The target is a DUF1905 domain-containing protein from Alphaproteobacteria.

Target sequence: MTDLTLEFTAVLWASAGPGAWYFLTLPADSAAQIRFFRQRHPGFGTLRVTATLGGSRWATSLFPDKASGSFFLPVKADVRRREGLHPGIEATVSLTLSL

Starting antibody Fv, with heavy chain (HC) and light chain (LC) each numbered sequentially: VH: QVQLVQSGAEVKKPGSSVKVSCKASGYIFSSLAIHWVRQAPGQGLEWIGYITISKGKAEYNQKFKDKATITADESTNTAYMELSSLRSEDTAVYYCARLIQRNDYWGQGTLVTVSS VL: DIQMTQSPSTLSASVGDRVTITCSASSSEGVNHWYQQKPGKAPKLLIYTTSKLASGVPARFSGSGSGTEFTLTISSLQPDDFATYYCHQYYSNPFTFGQGTKVEVK

Predicted starting complex, target first:
Amino acid sequence: MTDLTLEFTAVLWASAGPGAWYFLTLPADSAAQIRFFRQRHPGFGTLRVTATLGGSRWATSLFPDKASGSFFLPVKADVRRREGLHPGIEATVSLTLSL
Amino acid sequence: QVQLVQSGAEVKKPGSSVKVSCKASGYIFSSLAIHWVRQAPGQGLEWIGYITISKGKAEYNQKFKDKATITADESTNTAYMELSSLRSEDTAVYYCARLIQRNDYWGQGTLVTVSS
Amino acid sequence: DIQMTQSPSTLSASVGDRVTITCSASSSEGVNHWYQQKPGKAPKLLIYTTSKLASGVPARFSGSGSGTEFTLTISSLQPDDFATYYCHQYYSNPFTFGQGTKVEVK
Repeated sequence: MTDLTLEFTAVLWASAGPGAWYFLTLPADSAAQIRFFRQRHPGFGTLRVTATLGGSRWATSLFPDKASGSFFLPVKADVRRREGLHPGIEATVSLTLSL
Repeated sequence: QVQLVQSGAEVKKPGSSVKVSCKASGYIFSSLAIHWVRQAPGQGLEWIGYITISKGKAEYNQKFKDKATITADESTNTAYMELSSLRSEDTAVYYCARLIQRNDYWGQGTLVTVSS
Repeated sequence: DIQMTQSPSTLSASVGDRVTITCSASSSEGVNHWYQQKPGKAPKLLIYTTSKLASGVPARFSGSGSGTEFTLTISSLQPDDFATYYCHQYYSNPFTFGQGTKVEVK
């Protein structure tokens, strides 16, 4: 077990307030797979991933959401511009998690 | 595989309201966003707004903020759009759609005719 | 609001012709998307993010442009290509369409 690869589709959304963050929320089944990996790695708070979305590939970290038990994937501005993304648009993402 | 099926055509009098439904069926991995677009006869396309079904909060084109009310029922994966105070210029085909980056899915359209 | 203005509104063409449709955005921040619509049918995504082909779209379709000026090209028109074409942006609310370009038989 050196890599976890998963794929999901989610709706882009923006956080409230100035300096908004833009996120895709992992669906429940994807979040469960990550929580299973988390039990094997004490102290998990963020998790480095390589994301592939359309023609874009970049490294980032998942943000855990304690309220839902899920994770938010941040989608940076240059990826949003290249891929034509806006809140309300769905995107399909492949994530690779390496430990 | 993912289909959007809309309610049937409606004929309404001026001043009345209408509620159009859009049911998503097939395999859905995550939250679902349903957009609404209208097309008057012989005219172009006009975006109305969208709702993320799981969140239940709609975003609107400001032009339609007092005309359209978009709601959702997550248990049935169905979005609704209610048009109020109908006028003859509201006569159009109303589409629902999923806008996915590399692909999209559209309902078959619902003709709403407003006439006396 | 970003206004999307297409040219021409109508063009007459024959099978085999090279067809070019232009779209002008009122703001330089948009990428452009192109839709095809046939009578009585819902629109279908053709080009996304200015130049990328949507799934299943034939290679005779291409898109280009930057800033405020965008172009859809059909390199050799086929019978299936007689339709109305719309440019579209969803960079900024309200998401707006061009007024449409009808490509009809000459």

All the structures and outcomes below are computed, and none comes from an experiment.

## Mutant 1: HC L32Y

What happens when a leucine in CDR-H1 becomes tyrosine?

Prediction: Computed binding goes down sharply. HC Leu32 only grazes target Val11 and Glu90, and with tyrosine there the antibody has no reliable placement on the target. The larger ring may be hard to accommodate among its present neighbours.

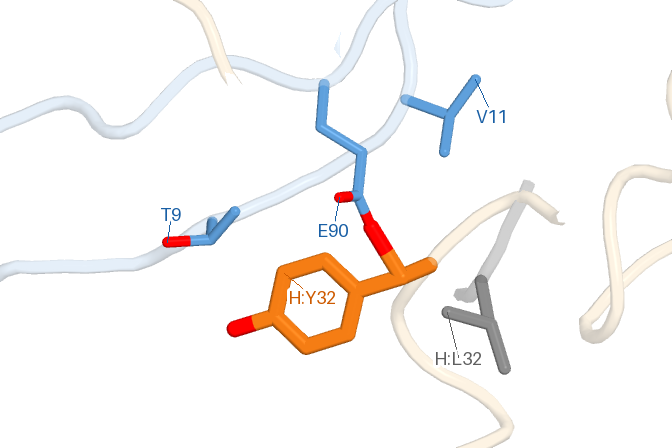
HC L32Y beside target Thr9, Val11 and Glu90, with the old side chain in gray, the new one in orange and target residues in blue. These views use one predicted model apiece and draw its polar contacts as dashes; the text counts only contacts that most of the models share.

## Mutant 2: HC Y50Q

How does glutamine compare with tyrosine in CDR-H2?

Prediction: Computed binding drops steeply. HC Tyr50 rests against Pro87 and Gly88 in a target loop, while the mutant has no convincing docked structure. A flat ring suits proline and the exposed backbone of glycine, and a flexible, polar glutamine probably covers them poorly.

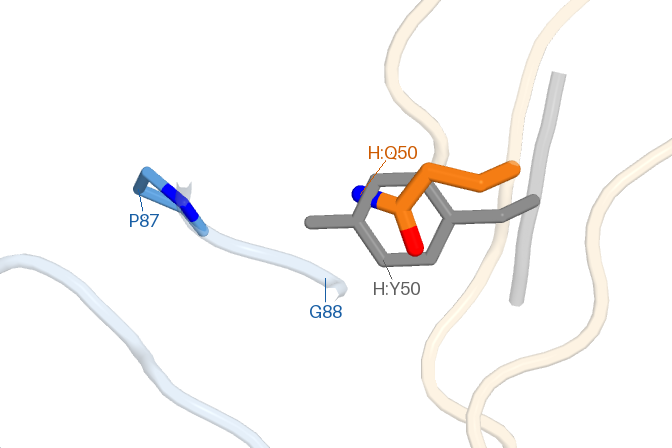
HC Y50Q with target Pro87 and Gly88.

## Mutant 3: LC S92N

What does a slightly larger polar residue do in CDR-L3?

Prediction: Computed binding stays about level. Serine and asparagine both just brush target His86. Elsewhere, HC His35 gains packing on target Gly88, and LC Lys52 loses its salt bridge to target Glu83. The starting design remains the current lead.

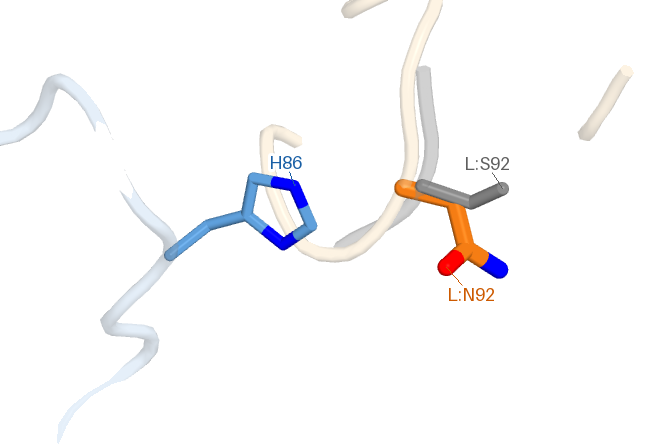
LC S92N next to target His86.

## Mutant 4: HC R98Y

What follows from exchanging a CDR-H3 arginine for tyrosine?

Prediction: There is a large fall in computed binding. HC Arg98 forms a salt bridge with Glu90 on a target strand, and the mutant's binding position is uncertain. Tyrosine has no positive charge to offer the carboxylate, which is the likely problem.

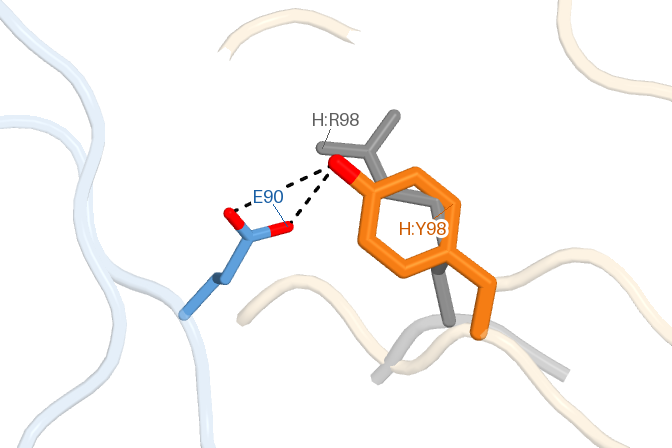
HC R98Y with target Glu90.

## Mutant 5: HC L32I, HC I100N and LC T49W

How do replacements in CDR-H1, CDR-H3 and CDR-L2 fare together?

Prediction: Computed binding goes down. Each new residue keeps its predecessor's partners: HC Ile32 skims target Val11 and Glu90, HC Asn100 lies against Glu90, and LC Trp49 against target Glu83. HC Ala33 gains packing on target Gly88, but HC Gln101 loses a hydrogen bond to Glu83. The bulky tryptophan may disturb that bond, though no single replacement can be blamed.

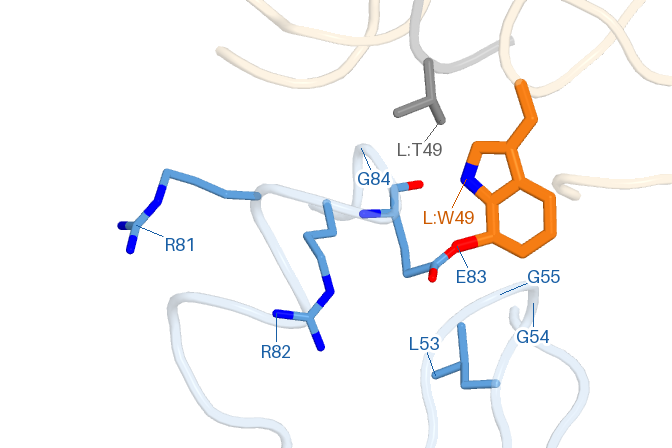
LC T49W near target Arg81, Arg82, Glu83 and Gly84.

## Mutant 6: HC S31R, I100V and Q101L

What comes of an arginine in CDR-H1 plus valine and leucine in CDR-H3?

Prediction: Computed binding goes far down. In the current lead, HC Ser31 lightly touches target Val11 and Glu90, and HC Ile100 presses on Glu90. HC Gln101 hydrogen-bonds to the side chain and backbone of target Glu83, packs on Leu85 and shares a backbone hydrogen bond with Glu90. The mutant has no dependable docked structure, and the cause cannot be separated among the three replacements.

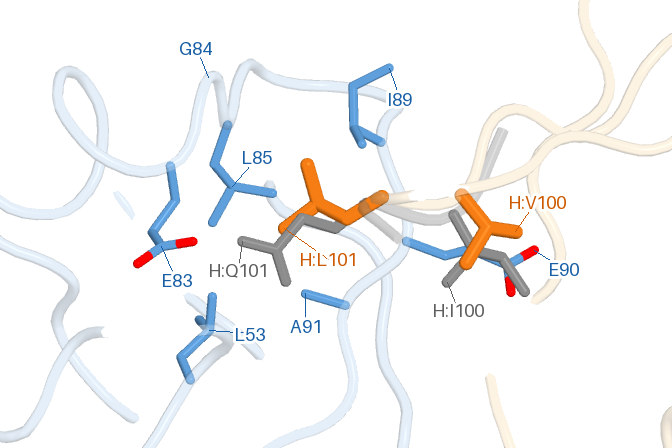
HC Q101L and I100V with target residues including Glu83, Leu85, Ile89 and Glu90.

## Mutant 7: HC Y50R

How does arginine do at position 50 of CDR-H2?

Prediction: The loss in computed binding is large. HC Tyr50 covers target Pro87 and Gly88, whereas the arginine mutant cannot be placed with confidence. Neither target residue offers a negative charge. Together with the glutamine result, this suggests that the patch prefers a ring to a long polar chain.

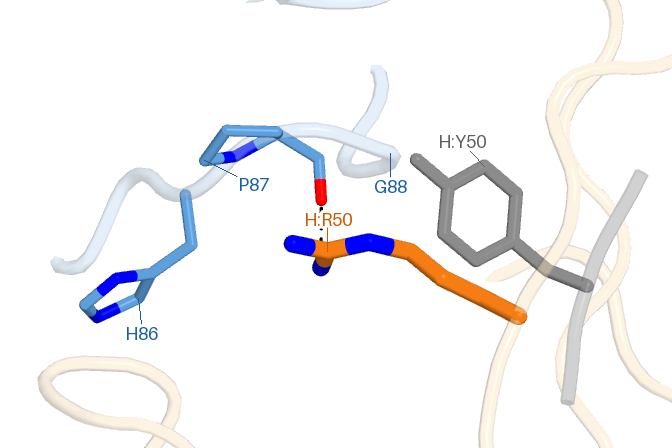
HC Y50R beside target His86, Pro87 and Gly88.

## Mutant 8: HC Q101I

What happens when the CDR-H3 glutamine alone becomes isoleucine?

Prediction: Computed binding goes up. HC Ile101 gives up glutamine's hydrogen bonds to target Glu83, but keeps the packing on Leu85 and the backbone bond to Glu90, and adds packing on Ile89. HC His35 also settles against target Gly88.

Burying a hydrophobic side chain against leucine and isoleucine seems worth more here than polar bonds for which water can compete. Q101I is carried forward in the new current lead.

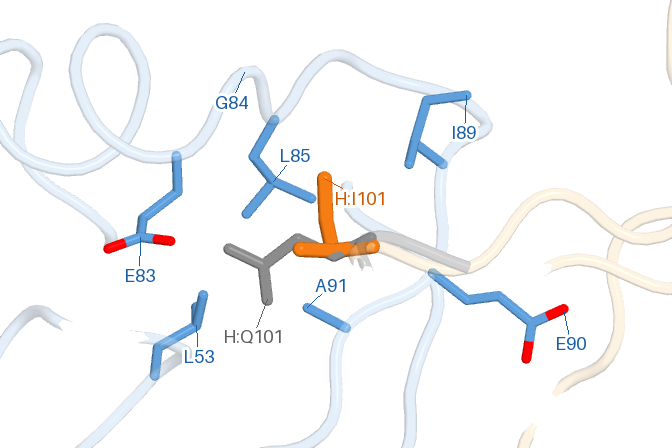
HC Q101I among target residues including Glu83, Leu85, Ile89 and Glu90.

## Mutant 9: HC L32Y, S54Q and K55I

What does tyrosine at position 32 do alongside two CDR-H2 replacements?

Prediction: Computed binding falls a long way. In the current lead, HC Leu32 grazes target Val11 and Glu90, HC Ser54 has no consistent partner, and HC Lys55 lies against target Trp13. The mutant has no trustworthy placement. L32Y could account for this, given its earlier result, but losing the lysine may matter too.

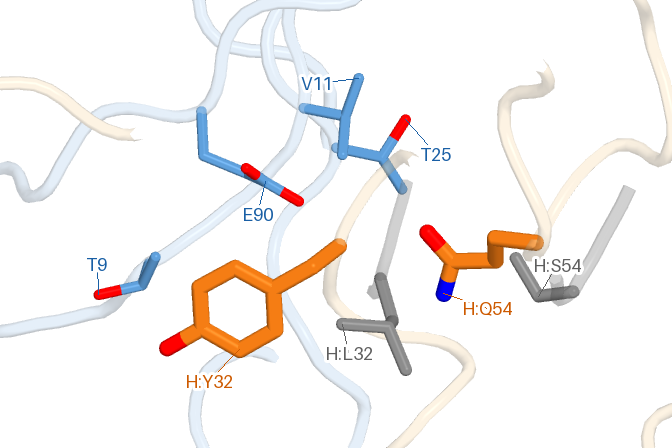
HC S54Q and L32Y with target Thr9, Val11, Thr25 and Glu90.

## Mutant 10: HC L32Y, T52I and I100G

And what if that tyrosine comes with isoleucine in CDR-H2 and glycine in CDR-H3?

Prediction: Computed binding rises. Where leucine made only glancing contact, HC Tyr32 packs on target Thr9 and Glu90 and hydrogen-bonds to the Thr9 backbone. HC Ile52 packs on target Trp13 and Gly88, whereas threonine merely brushed Val11. HC Gly100 gives up isoleucine's packing on Glu90 and only skims it and Ile89.

Nearby, HC Tyr50 gains a hydrogen bond to the backbone of target Pro87. HC Ser30 loses its bond to the Thr9 backbone, and HC Ala33 and Leu99 stop packing on target Val11 and Ile89, respectively.

Both earlier mutants with Tyr32 retained HC Ile100. Since both side chains can lie against Glu90, glycine may make room for the ring, while Ile52 supplies a hydrophobic partner for Trp13. The gain belongs to the combination, and all three replacements join the current lead.

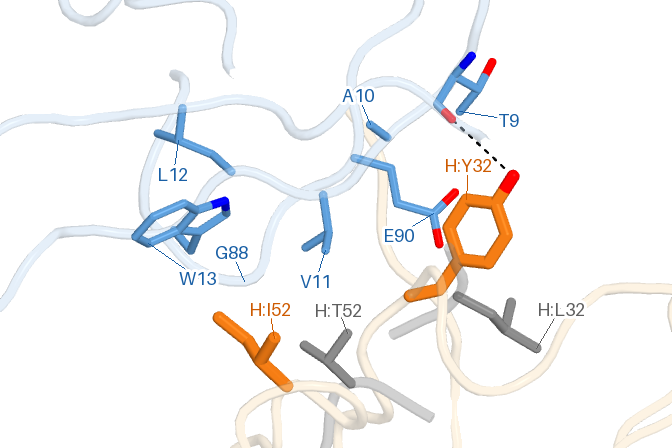
HC L32Y and T52I with target residues including Thr9, Val11, Trp13, Gly88 and Glu90.

## Mutant 11: HC H35S, HC R98Y and LC F95L

How does the current lead respond to changes in CDR-H1, CDR-H3 and CDR-L3 at once?

Prediction: Computed binding goes down heavily. HC His35 packs on target Gly88 and hydrogen-bonds to its backbone, HC Arg98 packs and forms a salt bridge with target Glu90, and LC Phe95 rests on target His86 and Ile89. The mutant finds no reliable fit. R98Y was damaging alone, so the cost of shrinking the other two side chains is unknown.

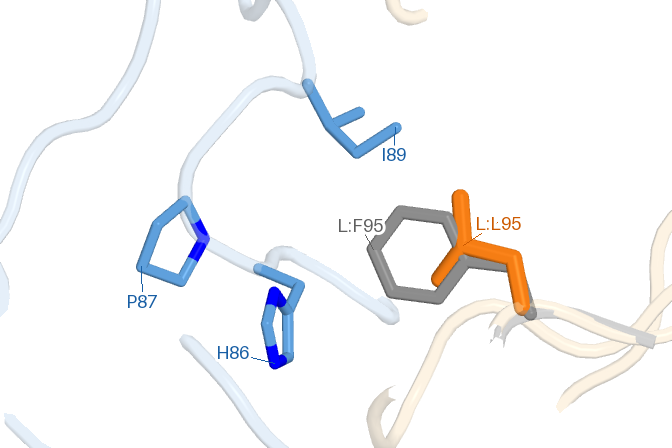
LC F95L, with the mutant overlaid on the earlier design's pose, beside target His86, Pro87 and Ile89.

## Mutant 12: HC S54Q

What does this CDR-H2 replacement do by itself?

Prediction: Computed binding is essentially unchanged. Neither serine nor glutamine makes lasting contact with the target, so the longer side chain apparently finds nothing to engage. The current lead keeps HC Ser54.

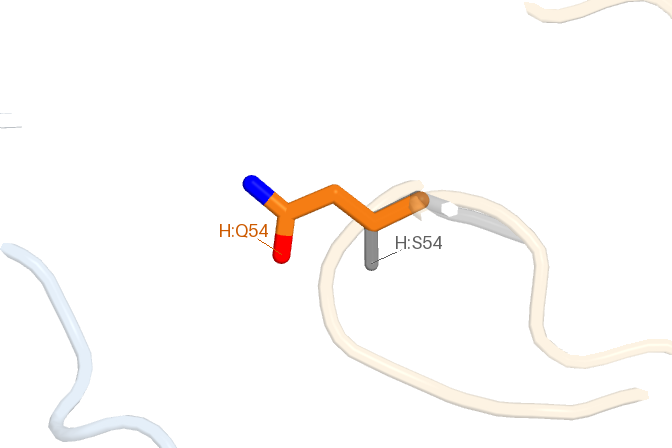
HC S54Q, with no target residue near enough to be drawn.

## Mutant 13: HC A33S

What is the effect of adding a hydroxyl to a CDR-H1 alanine?

Prediction: Computed binding takes a steep fall. HC Ala33 packs on target Gly88, and serine keeps that packing while adding a hydrogen bond to the Gly88 backbone. These contacts do not explain the loss. Possibly stripping water from the hydroxyl costs more than the new bond returns.

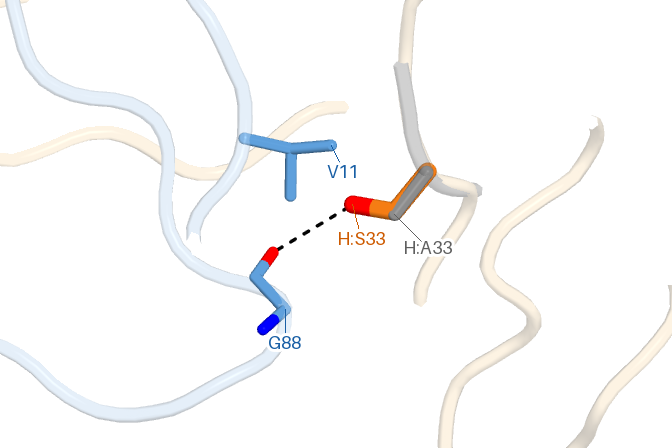
HC A33S with target Val11 and Gly88.

## Mutant 14: LC H33Y

How does tyrosine compare with histidine in CDR-L1?

Prediction: Computed binding holds roughly steady. LC His33 just reaches target Gly84, while tyrosine hydrogen-bonds to the backbone of target Glu83. The new bond brings no clear benefit, and the replacement is not kept.

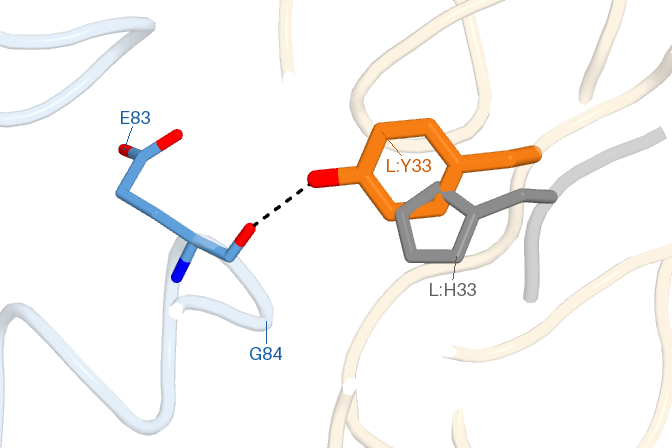
LC H33Y near target Glu83 and Gly84.

## Mutant 15: HC L99R

What happens when a CDR-H3 leucine becomes a charged arginine?

Prediction: There is little change in computed binding. Leucine and arginine both make the same backbone-to-backbone hydrogen bond with target Glu90. The position seems to work mainly through its main chain, which would explain why such different side chains are tolerated. HC Leu99 stays.

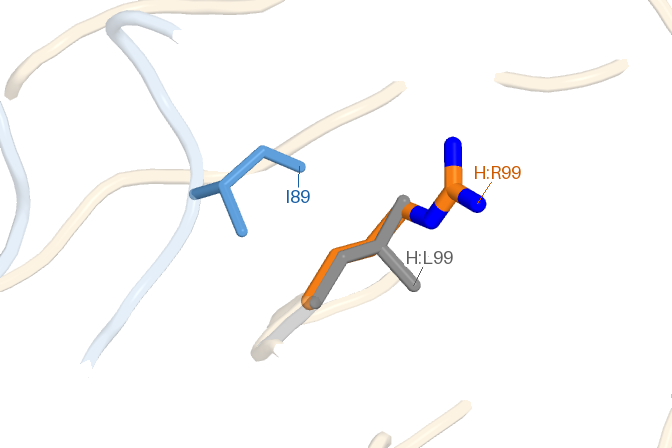
HC L99R next to target Ile89.

## Mutant 16: HC L99P

What about proline at the same position?

Prediction: Computed binding plunges. HC Leu99 pairs with the backbone of target Glu90, but the proline mutant has no credible docked structure. Unlike leucine and arginine, proline lacks a backbone NH and restricts the loop's shape, and either could break that pairing.

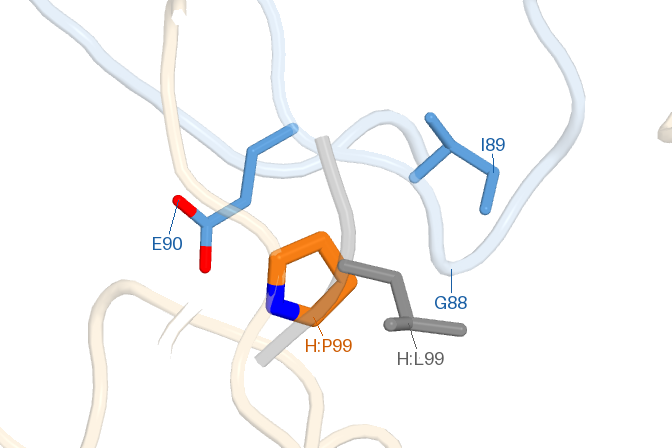
HC L99P, with the mutant overlaid on the earlier design's pose, beside target Gly88, Ile89 and Glu90.

## Mutant 17: HC S31N

What does asparagine do in place of a CDR-H1 serine?

Prediction: Computed binding goes up. HC Ser31 brushes target Val11, and asparagine brushes both Val11 and Pro27. Elsewhere, LC Tyr91 gains a hydrogen bond to target Arg81. The local contacts hardly explain the gain, though a small shift in how the antibody sits might. S31N is carried forward.

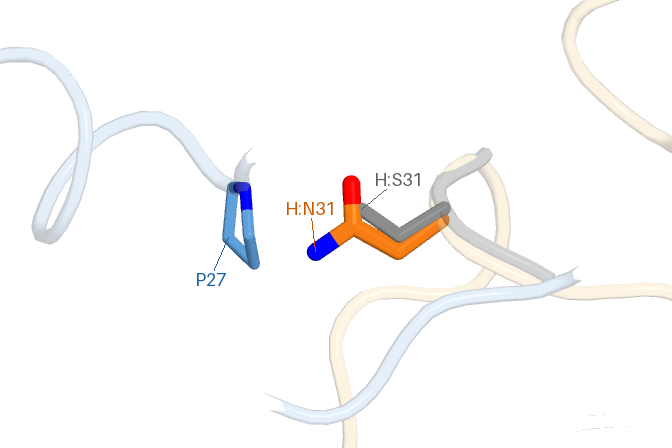
HC S31N near target Pro27.

## The final design

Mutant 17 is the best design overall, carrying HC S31N, L32Y, T52I, I100G and Q101I with an unchanged LC. Its computed binding is far above that of the starting design, and its interface is predicted with confidence.

Final sequence: VH: QVQLVQSGAEVKKPGSSVKVSCKASGYIFSNYAIHWVRQAPGQGLEWIGYIIISKGKAEYNQKFKDKATITADESTNTAYMELSSLRSEDTAVYYCARLGIRNDYWGQGTLVTVSS VL: DIQMTQSPSTLSASVGDRVTITCSASSSEGVNHWYQQKPGKAPKLLIYTTSKLASGVPARFSGSGSGTEFTLTISSLQPDDFATYYCHQYYSNPFTFGQGTKVEVK

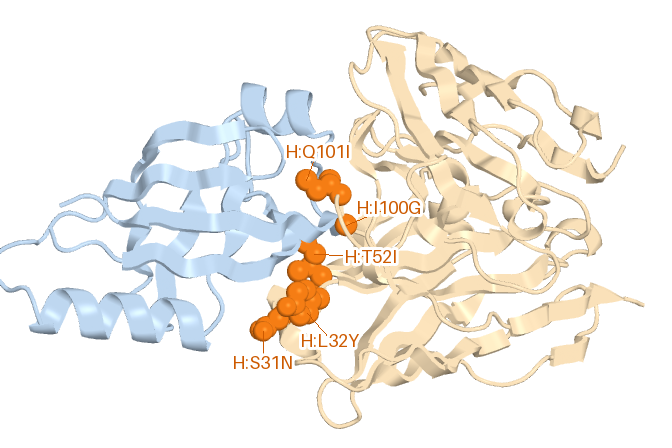
The whole final complex, with the target in pale blue, the antibody in pale orange and side chains that differ from the start as orange spheres.

## What this target wants

The predictions favor a binder centred on the target stretch from His86 to Ala91. Target Glu90 takes a positive partner at HC Arg98 and backbone hydrogen bonds from HC positions 99 and 101. Position 99 accepts leucine or arginine. Position 101 favors hydrophobic isoleucine over glutamine, and in the final design it packs on target Ala91.

Target Pro87 and Gly88 are best served, among the residues tried, by an aromatic HC Tyr50 and a small nonpolar HC Ala33, with HC His35 bonding to the Gly88 backbone. LC Phe95 and Tyr90 add aromatic cover over target His86 and Ile89, and LC Tyr91 engages target Arg81, although none of these LC positions is tested alone.

Toward target Thr9 and Trp13, the predictions favor HC Tyr32, Ile52 and Gly100 as a set, with HC Lys55 also resting on Trp13 and asparagine preferred to serine at HC position 31.

They disfavor long polar side chains at HC position 50, tyrosine in place of HC Arg98, serine at HC 33, proline at HC 99, and HC Tyr32 without its companion replacements. An extra hydrogen bond is not enough reason to keep a change, since here it can accompany a rise, no change or a steep fall in computed binding.